Designing a nanobody against a bacterial DUF2442 domain-containing protein

The site on this bacterial DUF2442 domain-containing protein posed a mixed chemical problem. Aromatic and aliphatic groups lay among acidic side chains, an arginine and exposed backbone, so a binder had to cover nonpolar surface while compensating polar groups for the water they lost.

Target sequence: MFLRIQQADYIEDYQIRLVFNDGRVGVVDLAAELYGEVFEPLRDRDYFRAFTLDGHTLTWPHGADFAPEFLSELLDQEKLPGSASEGPETQTAPIR

Starting nanobody: EVQLVESGGGLVQAGGSLRLFCAASGFTVEDSLMAWLRQAPGKRREWVALILSSGRPYYAKSVKDRFTISRDNAKNTVSLQMNSLKPEDTAIYFCAKHEETRGHNHYSWGQGTQVTVSS

Predicted structure:
Amino acid sequence: MFLRIQQADYIEDYQIRLVFNDGRVGVVDLAAELYGEVFEPLRDRDYFRAFTLDGHTLTWPHGADFAPEFLSELLDQEKLPGSASEGPETQTAPIR
Amino acid sequence: EVQLVESGGGLVQAGGSLRLFCAASGFTVEDSLMAWLRQAPGKRREWVALILSSGRPYYAKSVKDRFTISRDNAKNTVSLQMNSLKPEDTAIYFCAKHEETRGHNHYSWGQGTQVTVSS
């Protein structure tokens, strides 16, 4: 089964809540990833909010995207709210 | 109800200019991310230009310096000035509004207006 993002919601700043097709749920913070020619435009928060789910991942109008596998790995490294993981670690996102 | 009505399309010779208009109702363009997309025969729909609620524009590389997106907040309209047109610009042009919907952000768009550039 190929990993895909089924739902994505803007939270605040550079944070997006993701639901994957494998049942994982969590909030990623993309602030550290917004560098270089492709991703630097996303530092404009109003533009950052312009994402859609194209090809089952986060996509922006100028063509930037993130691989679902990369976003999944990012969730593994961060605290995640409401993660129903059977894995060895608990991850939570900041409480609003 | 969100409605977007495009106009201003037509036939033009290469090197010519056209101005497209989008009349919006059911929401305020000033508060919205508005965009123009286009779809050429046999191709996927692609973005062309967008204007943020702040008024800051962004353009696809293929149209940068030739196209200008602008808005008239008093008339609740968005326009696309297209200069130095090329046959490759032939497409149906759609005005679009970015919609934030829980779990599934997407664009709402109108019926489109045909632009045909002849050589």

Residues are numbered sequentially along each chain, not by an antibody scheme. Initially, the nanobody's second binding loop, CDR2, faced target Asp44, Asp46 and Tyr47, while CDR3 met Ala8, Asp9 and the stretch from Arg49 to Thr52. CDR1 touched target Ala50, and framework Trp47 rested on target Pro61 and His62. In each round, a script edited the running best. All structures and binding effects described here were computed rather than measured and, however plausible, remain predictions.

1. The first round tested R102P/N105S in CDR3, where Arg102 grazed target Asp9 and Asn105 lay against target Phe51 and Thr52. The pair was predicted to be neutral, and the starting design was retained. Pro102 still grazed Asp9, while Ser105 made only light contacts with target Ala8 and Phe51 to Leu53, suggesting that the asparagine's packing was dispensable.

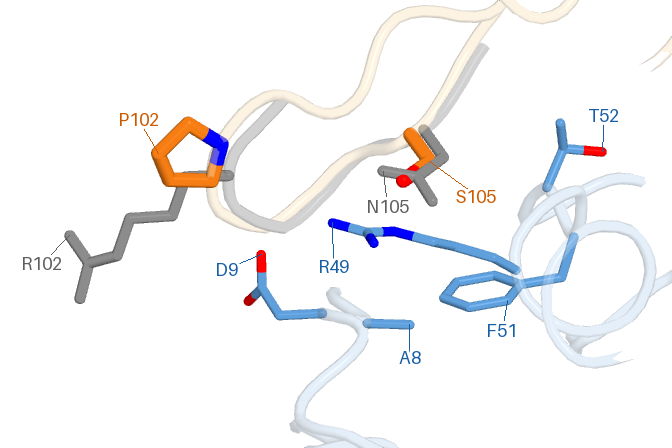
R102P/N105S near target Ala8, Asp9, Phe51 and Thr52, with old side chains gray, new ones orange and target residues blue. Each close-up shows one of several predicted models, with close polar atoms joined by dashes; some don't hold up in repeat predictions, and the text doesn't count them.

2. R102P/Y107W combined the same proline with replacement of CDR3 Tyr107, which rested on target Thr52. This was expected to help, and it became the running best. Trp107 lightly touched target Ala50, Thr52 and Pro61, and Pro102 stayed near Asp9. A broader ring or a stiffer loop could have been responsible, but neither edit was tested alone.

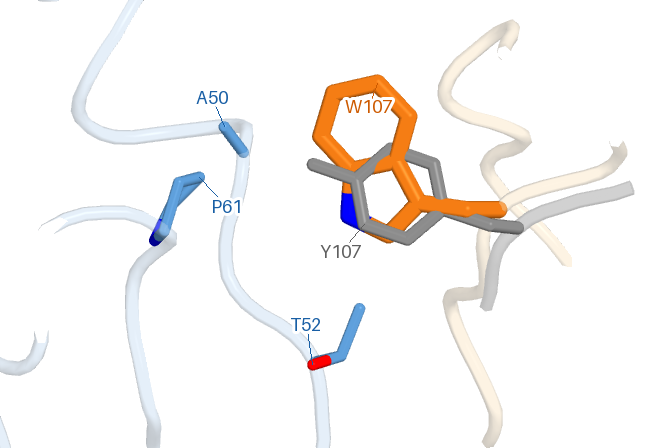
Y107W beside target Ala50, Thr52 and Pro61.

3. G103H/N105S altered CDR3 Gly103, whose backbone hydrogen-bonded to target Ala8 and Asp9, and Asn105, which contacted target Phe51. The predicted effect was strongly deleterious, and the variant could not be placed reliably on the target. Because serine had been tolerated in round 1, suspicion fell on the histidine, which may have crowded a close backbone approach.

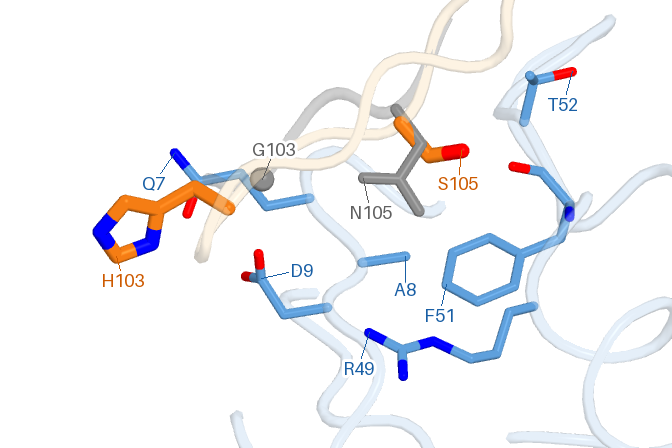
G103H/N105S superposed on the earlier pose, near target Ala8, Asp9 and Phe51.

4. N105L alone replaced the amide lying against target Phe51 with a branched hydrocarbon. It was expected to hurt severely. No dependable binding geometry emerged. Although leucine often suits an aromatic neighbour, its shape may have fitted this space less well than asparagine or serine.

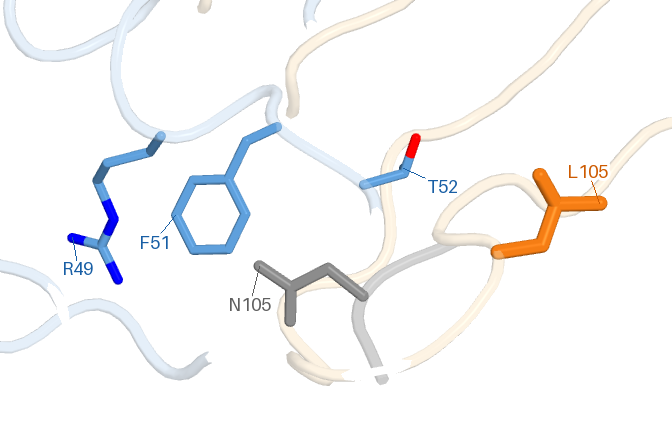
N105L overlaid on the earlier pose, with target Arg49, Phe51 and Thr52.

5. Y58F/H104L changed CDR2 Tyr58, which leaned on target Tyr47, and CDR3 His104, which skimmed target Gln6 to Ala8. The edits were predicted to be neutral and were not kept. Phe58 only brushed target Asp44 and Tyr47, whereas Leu104 settled against Leu53, and framework Lys61 gained a salt bridge to target Glu37. Gains and losses may have cancelled.

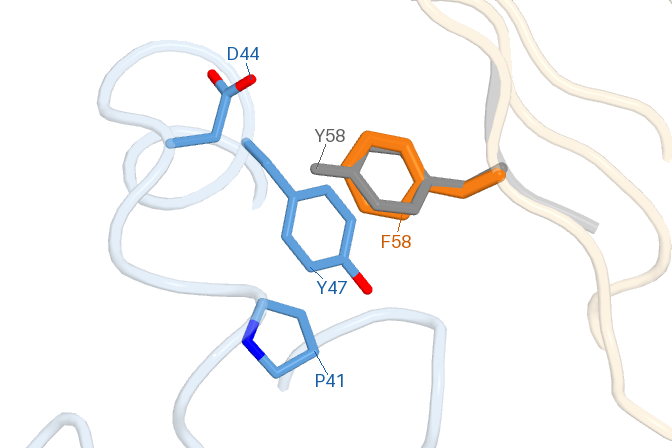
Y58F among target Pro41, Asp44 and Tyr47.

6. In S32Y/L33I/H104D, CDR1 Ser32 had no stable partner, its neighbour Leu33 contacted target Ala50, and His104 lay loosely along target Gln6 to Ala8. Predicted to be beneficial, all three edits were carried forward. Tyr32 remained unengaged, Ile33 kept the Ala50 contact and Asp104 just reached Ala8, so the contacts did not explain the gain.

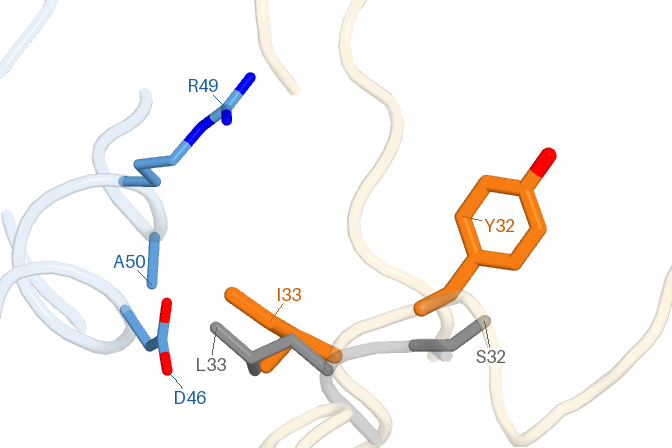
S32Y/L33I with target Asp46, Arg49 and Ala50.

7. H106Y enlarged CDR3 His106, which made only glancing contact with target Thr52. In this background the edit was predicted to be strongly deleterious. The complex could not be modelled with confidence, and the histidine's marginal contact offered no clear reason.

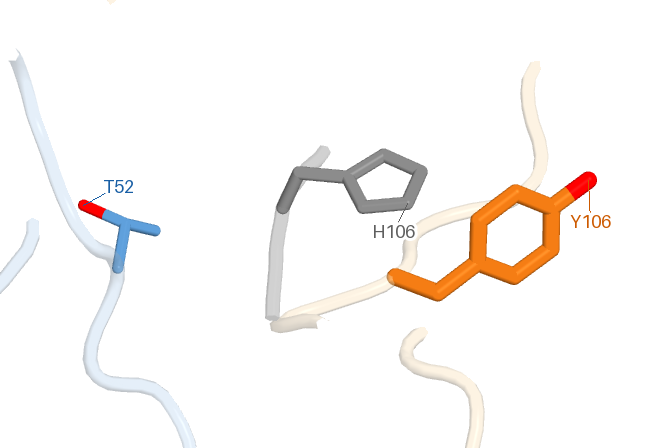
H106Y next to target Thr52.

8. L52K/S54K put two lysines into CDR2, where Leu52 covered target Asp46 and Tyr47 and Ser54 grazed Asp46. The pair was expected to hurt considerably. Lys52 kept the Asp46 contact and formed a salt bridge with target Asp44 but left Tyr47, while Lys54 scarcely reached Asp46. Binder Arg56 lost its own bridge to Asp44, although Glu100 gained packing against target Arg49. Nonpolar contact had perhaps been sacrificed merely to exchange one ion pair for another.

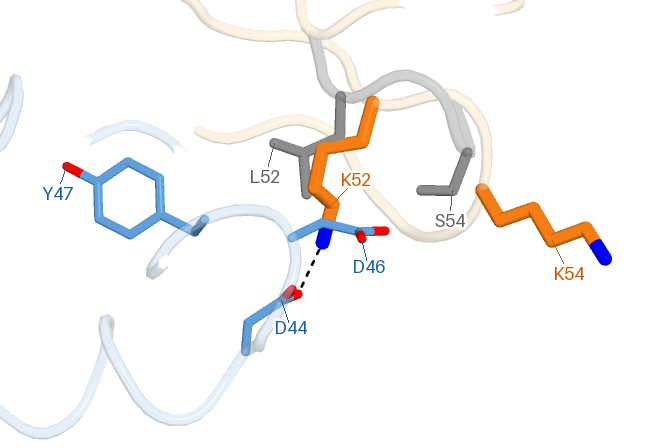
L52K/S54K facing target Asp44, Asp46 and Tyr47.

9. S53R lengthened CDR2 Ser53, which had no persistent target contact. The prediction was neutral, leaving the running best unchanged. Arg53 engaged target Asp46 through packing, a salt bridge and a backbone hydrogen bond, but also approached target Arg49, whose like charge may have offset these additions.

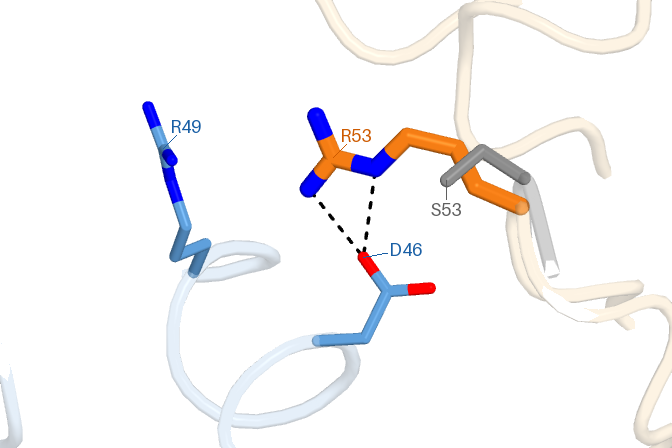
S53R with target Asp46 and Arg49.

10. Y58R/N105L replaced Tyr58, which hydrogen-bonded to target Asp44 and lay against it and Tyr47, together with Asn105 at target Phe51. A strongly deleterious effect was predicted, with no trustworthy placement of the binder. Leu105 had behaved similarly alone, so the arginine's share could not be judged.

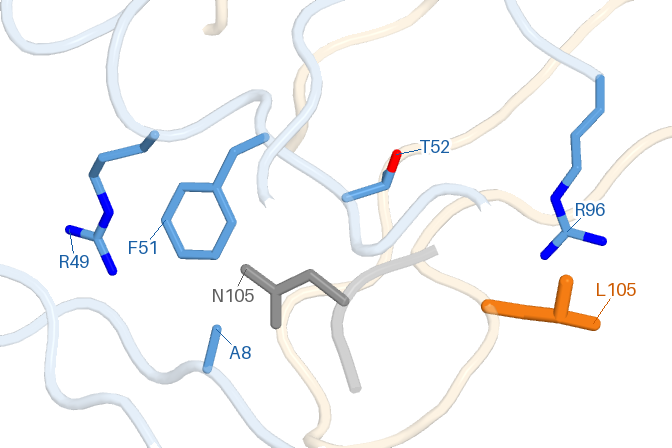
N105L laid onto the earlier pose, near target Ala8, Phe51 and Thr52.

11. I33T/N105A shortened two side chains, Ile33 on target Ala50 and Asn105 on target Phe51. The combination was expected to help and became the running best. Thr33 barely met Ala50, but Ala105 preserved the Phe51 contact and added a backbone-to-backbone hydrogen bond with target Leu53. Binder Glu100 and Trp107 also gained packing against target Arg49 and Thr52, respectively. A methyl group plausibly let CDR3 sit closer, although the two edits were not separated.

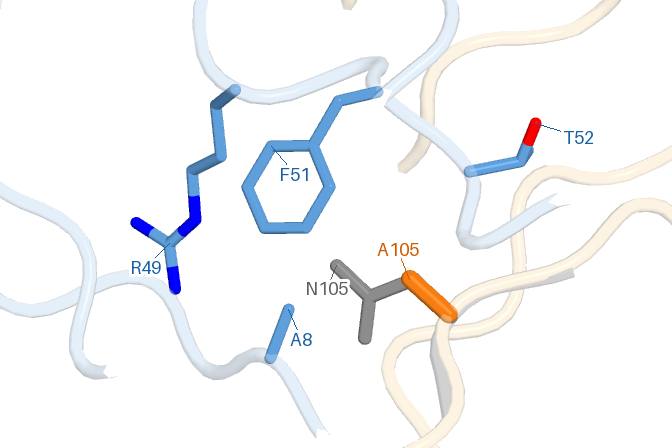
N105A beside target Ala8, Arg49, Phe51 and Thr52.

12. H106Y was tried again, with His106 still at the fringe of target Thr52. This time it was predicted to be beneficial and was kept. Tyr106 itself still only grazed Thr52, but binder Asp104 gained a backbone-to-backbone hydrogen bond with target Ala8. Only I33T/N105A distinguished this background from that of round 7, so those edits may have repositioned the loop enough to accommodate tyrosine.

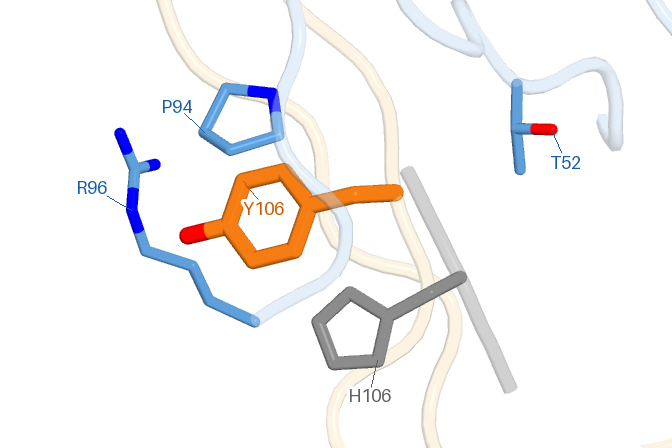
H106Y with target Thr52, Pro94 and Arg96.

13. L52F/G103F/A105P changed Leu52 on target Asp46 and Tyr47, Gly103 at Ala8 and Asp9, and Ala105 at Phe51 and Leu53. Together the edits were expected to hurt greatly. Phe52 and Pro105 kept the earlier partners, but Phe103 exchanged both backbone hydrogen bonds for contact with target Gln7. Bonds from binder Tyr58 to Asp44 and from binder Asp104 to Ala8 also disappeared, although Arg56 gained a bridge to target Asp46. Disrupted backbone pairing seemed a likely cause.

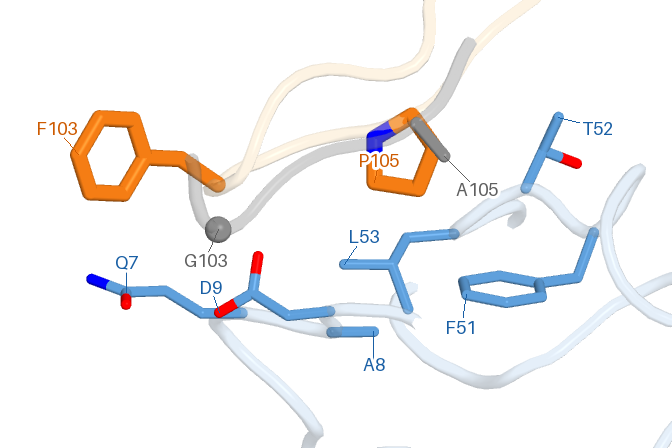
G103F/A105P near target Gln7 to Asp9 and Phe51 to Leu53.

14. E100D removed one methylene from CDR3 Glu100, which both lay along target Arg49 and formed a salt bridge with it. The edit was predicted to be strongly deleterious. Asp100 retained the bridge but lost the packing, implying that charge was insufficient without glutamate's reach.

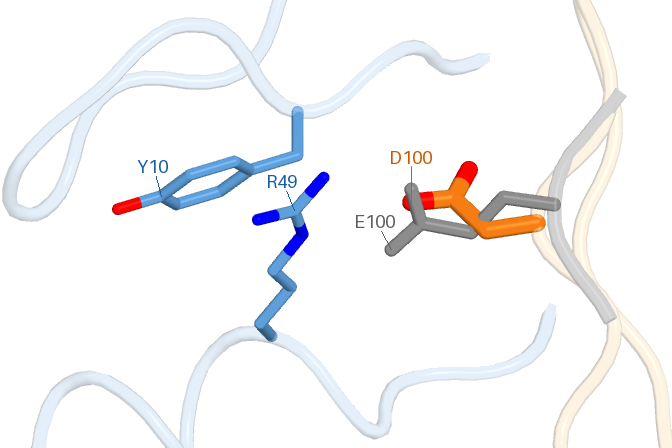
E100D beside target Tyr10 and Arg49.

15. H98Y/G103H replaced CDR3 His98, which contacted target Ala50 and hydrogen-bonded to the Phe51 backbone, and Gly103, bonded to target Ala8 and Asp9. This pair was expected to hurt badly, and its position on the target was uncertain. Either larger ring could have disturbed hydrogen bonding close to the target surface.

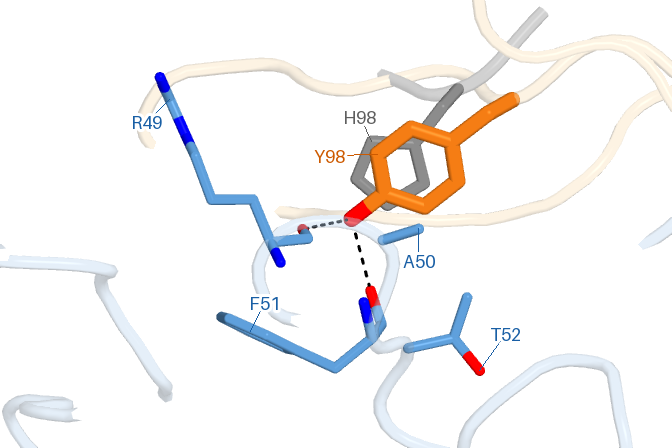
H98Y against target Arg49 to Thr52.

16. E100K/G103L reversed the charge paired with target Arg49 and added a side chain to the glycine at target Ala8 and Asp9. The prediction was severely deleterious, and no reliable complex was obtained. Repulsion from Arg49 and crowding near Ala8 were both plausible but could not be distinguished.

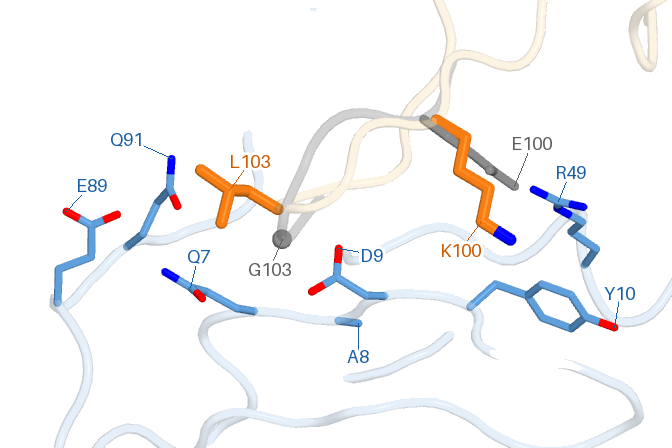
E100K/G103L superposed on the earlier pose, with target Ala8, Asp9 and Arg49.

17. R56Y/G103L replaced CDR2 Arg56, the salt-bridge partner of target Asp44, along with Gly103 at target Ala8 and Asp9. The edits were expected to hurt substantially. Tyr56 found no stable partner, while Leu103 contacted target Gln7 and kept the Ala8 bond but lost the one to Asp9. From this round alone, either loss might have been responsible.

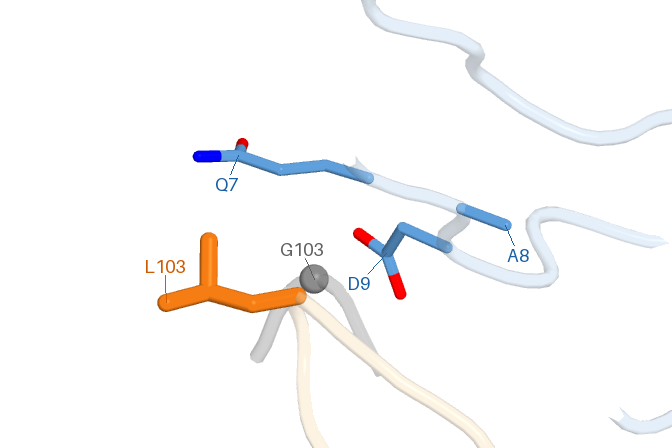
G103L alongside target Gln7, Ala8 and Asp9.

18. R56Y alone then removed the arginine paired with target Asp44. It was predicted to be neutral and was not adopted. Tyr56 merely brushed Asp44, so the salt bridge appeared dispensable, which pointed to G103L as the main liability in round 17.

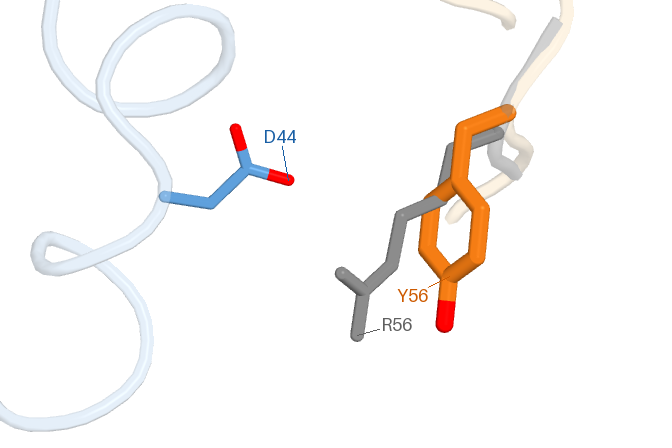
R56Y near target Asp44.

19. T33R/L52N altered Thr33, in faint contact with target Asp46 and Ala50, and Leu52, which covered target Asp46 and Tyr47. A large deleterious effect was predicted. Arg33 pressed against target Ala50 and the like-charged Arg49, Asn52 retained only Asp46, and binder Leu50 lost contact with target Pro61. Repulsion and reduced nonpolar packing may both have contributed.

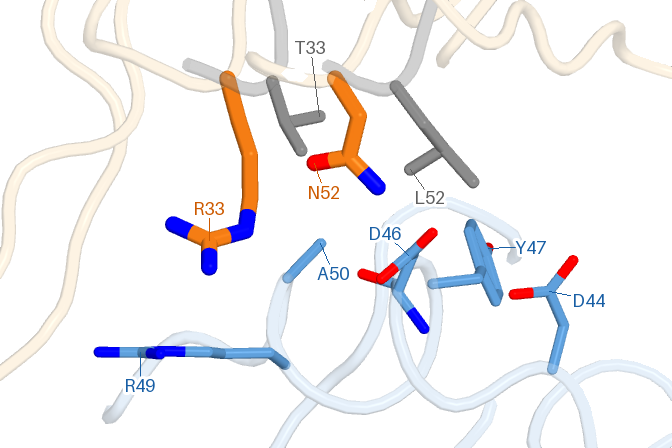
T33R/L52N with target Asp46, Tyr47, Arg49 and Ala50.

The best design overall came from round 12 and carried S32Y/L33T/R102P/H104D/N105A/H106Y/Y107W. It was predicted to be far better than the starting nanobody, and its interface was modelled with confidence.

Final sequence: EVQLVESGGGLVQAGGSLRLFCAASGFTVEDYTMAWLRQAPGKRREWVALILSSGRPYYAKSVKDRFTISRDNAKNTVSLQMNSLKPEDTAIYFCAKHEETPGDAYWSWGQGTQVTVSS

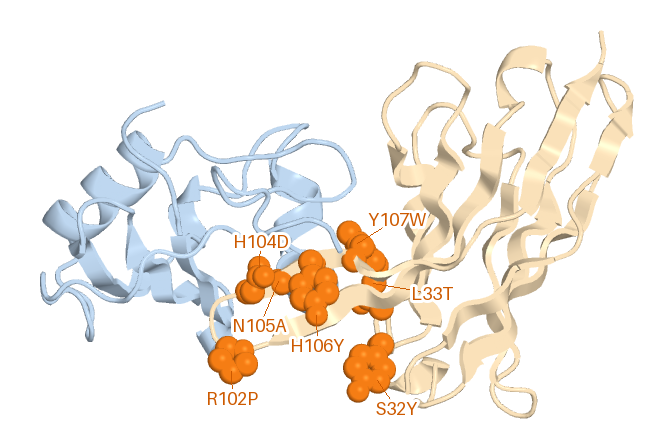
The final complex, with the target pale blue, the binder pale orange and side chains that differ from the start as orange spheres.

The predictions favored a CDR3 that paired its backbone with target Ala8, Asp9 and Leu53. This called for glycine at binder position 103, since every variant with a bulky residue there fared much worse, and for a compact residue at 105, with alanine in the best design and leucine to be avoided. Position 100 needed glutamate's length to lie along target Arg49 as well as pair with its charge. Binder His98 supplied a hydrogen bond to the Phe51 backbone, although it was never edited alone. Pro102 and Trp107 were favored as a pair, and Tyr106 only once Thr33 and Ala105 were present.

Outside CDR3, the favored designs kept binder Trp47, Leu50, Leu52 and Tyr58 as a largely nonpolar cover over target Tyr47, Pro61 and His62. Variants that included a polar residue at binder position 52 fared poorly, though always alongside another edit. Salt bridges to target Asp44 and Asp46 appeared to add little, and no variant placing positive charge near target Arg49 was an improvement. Overall, predicted binding benefited more from close backbone fit and preserved packing than from additional charge.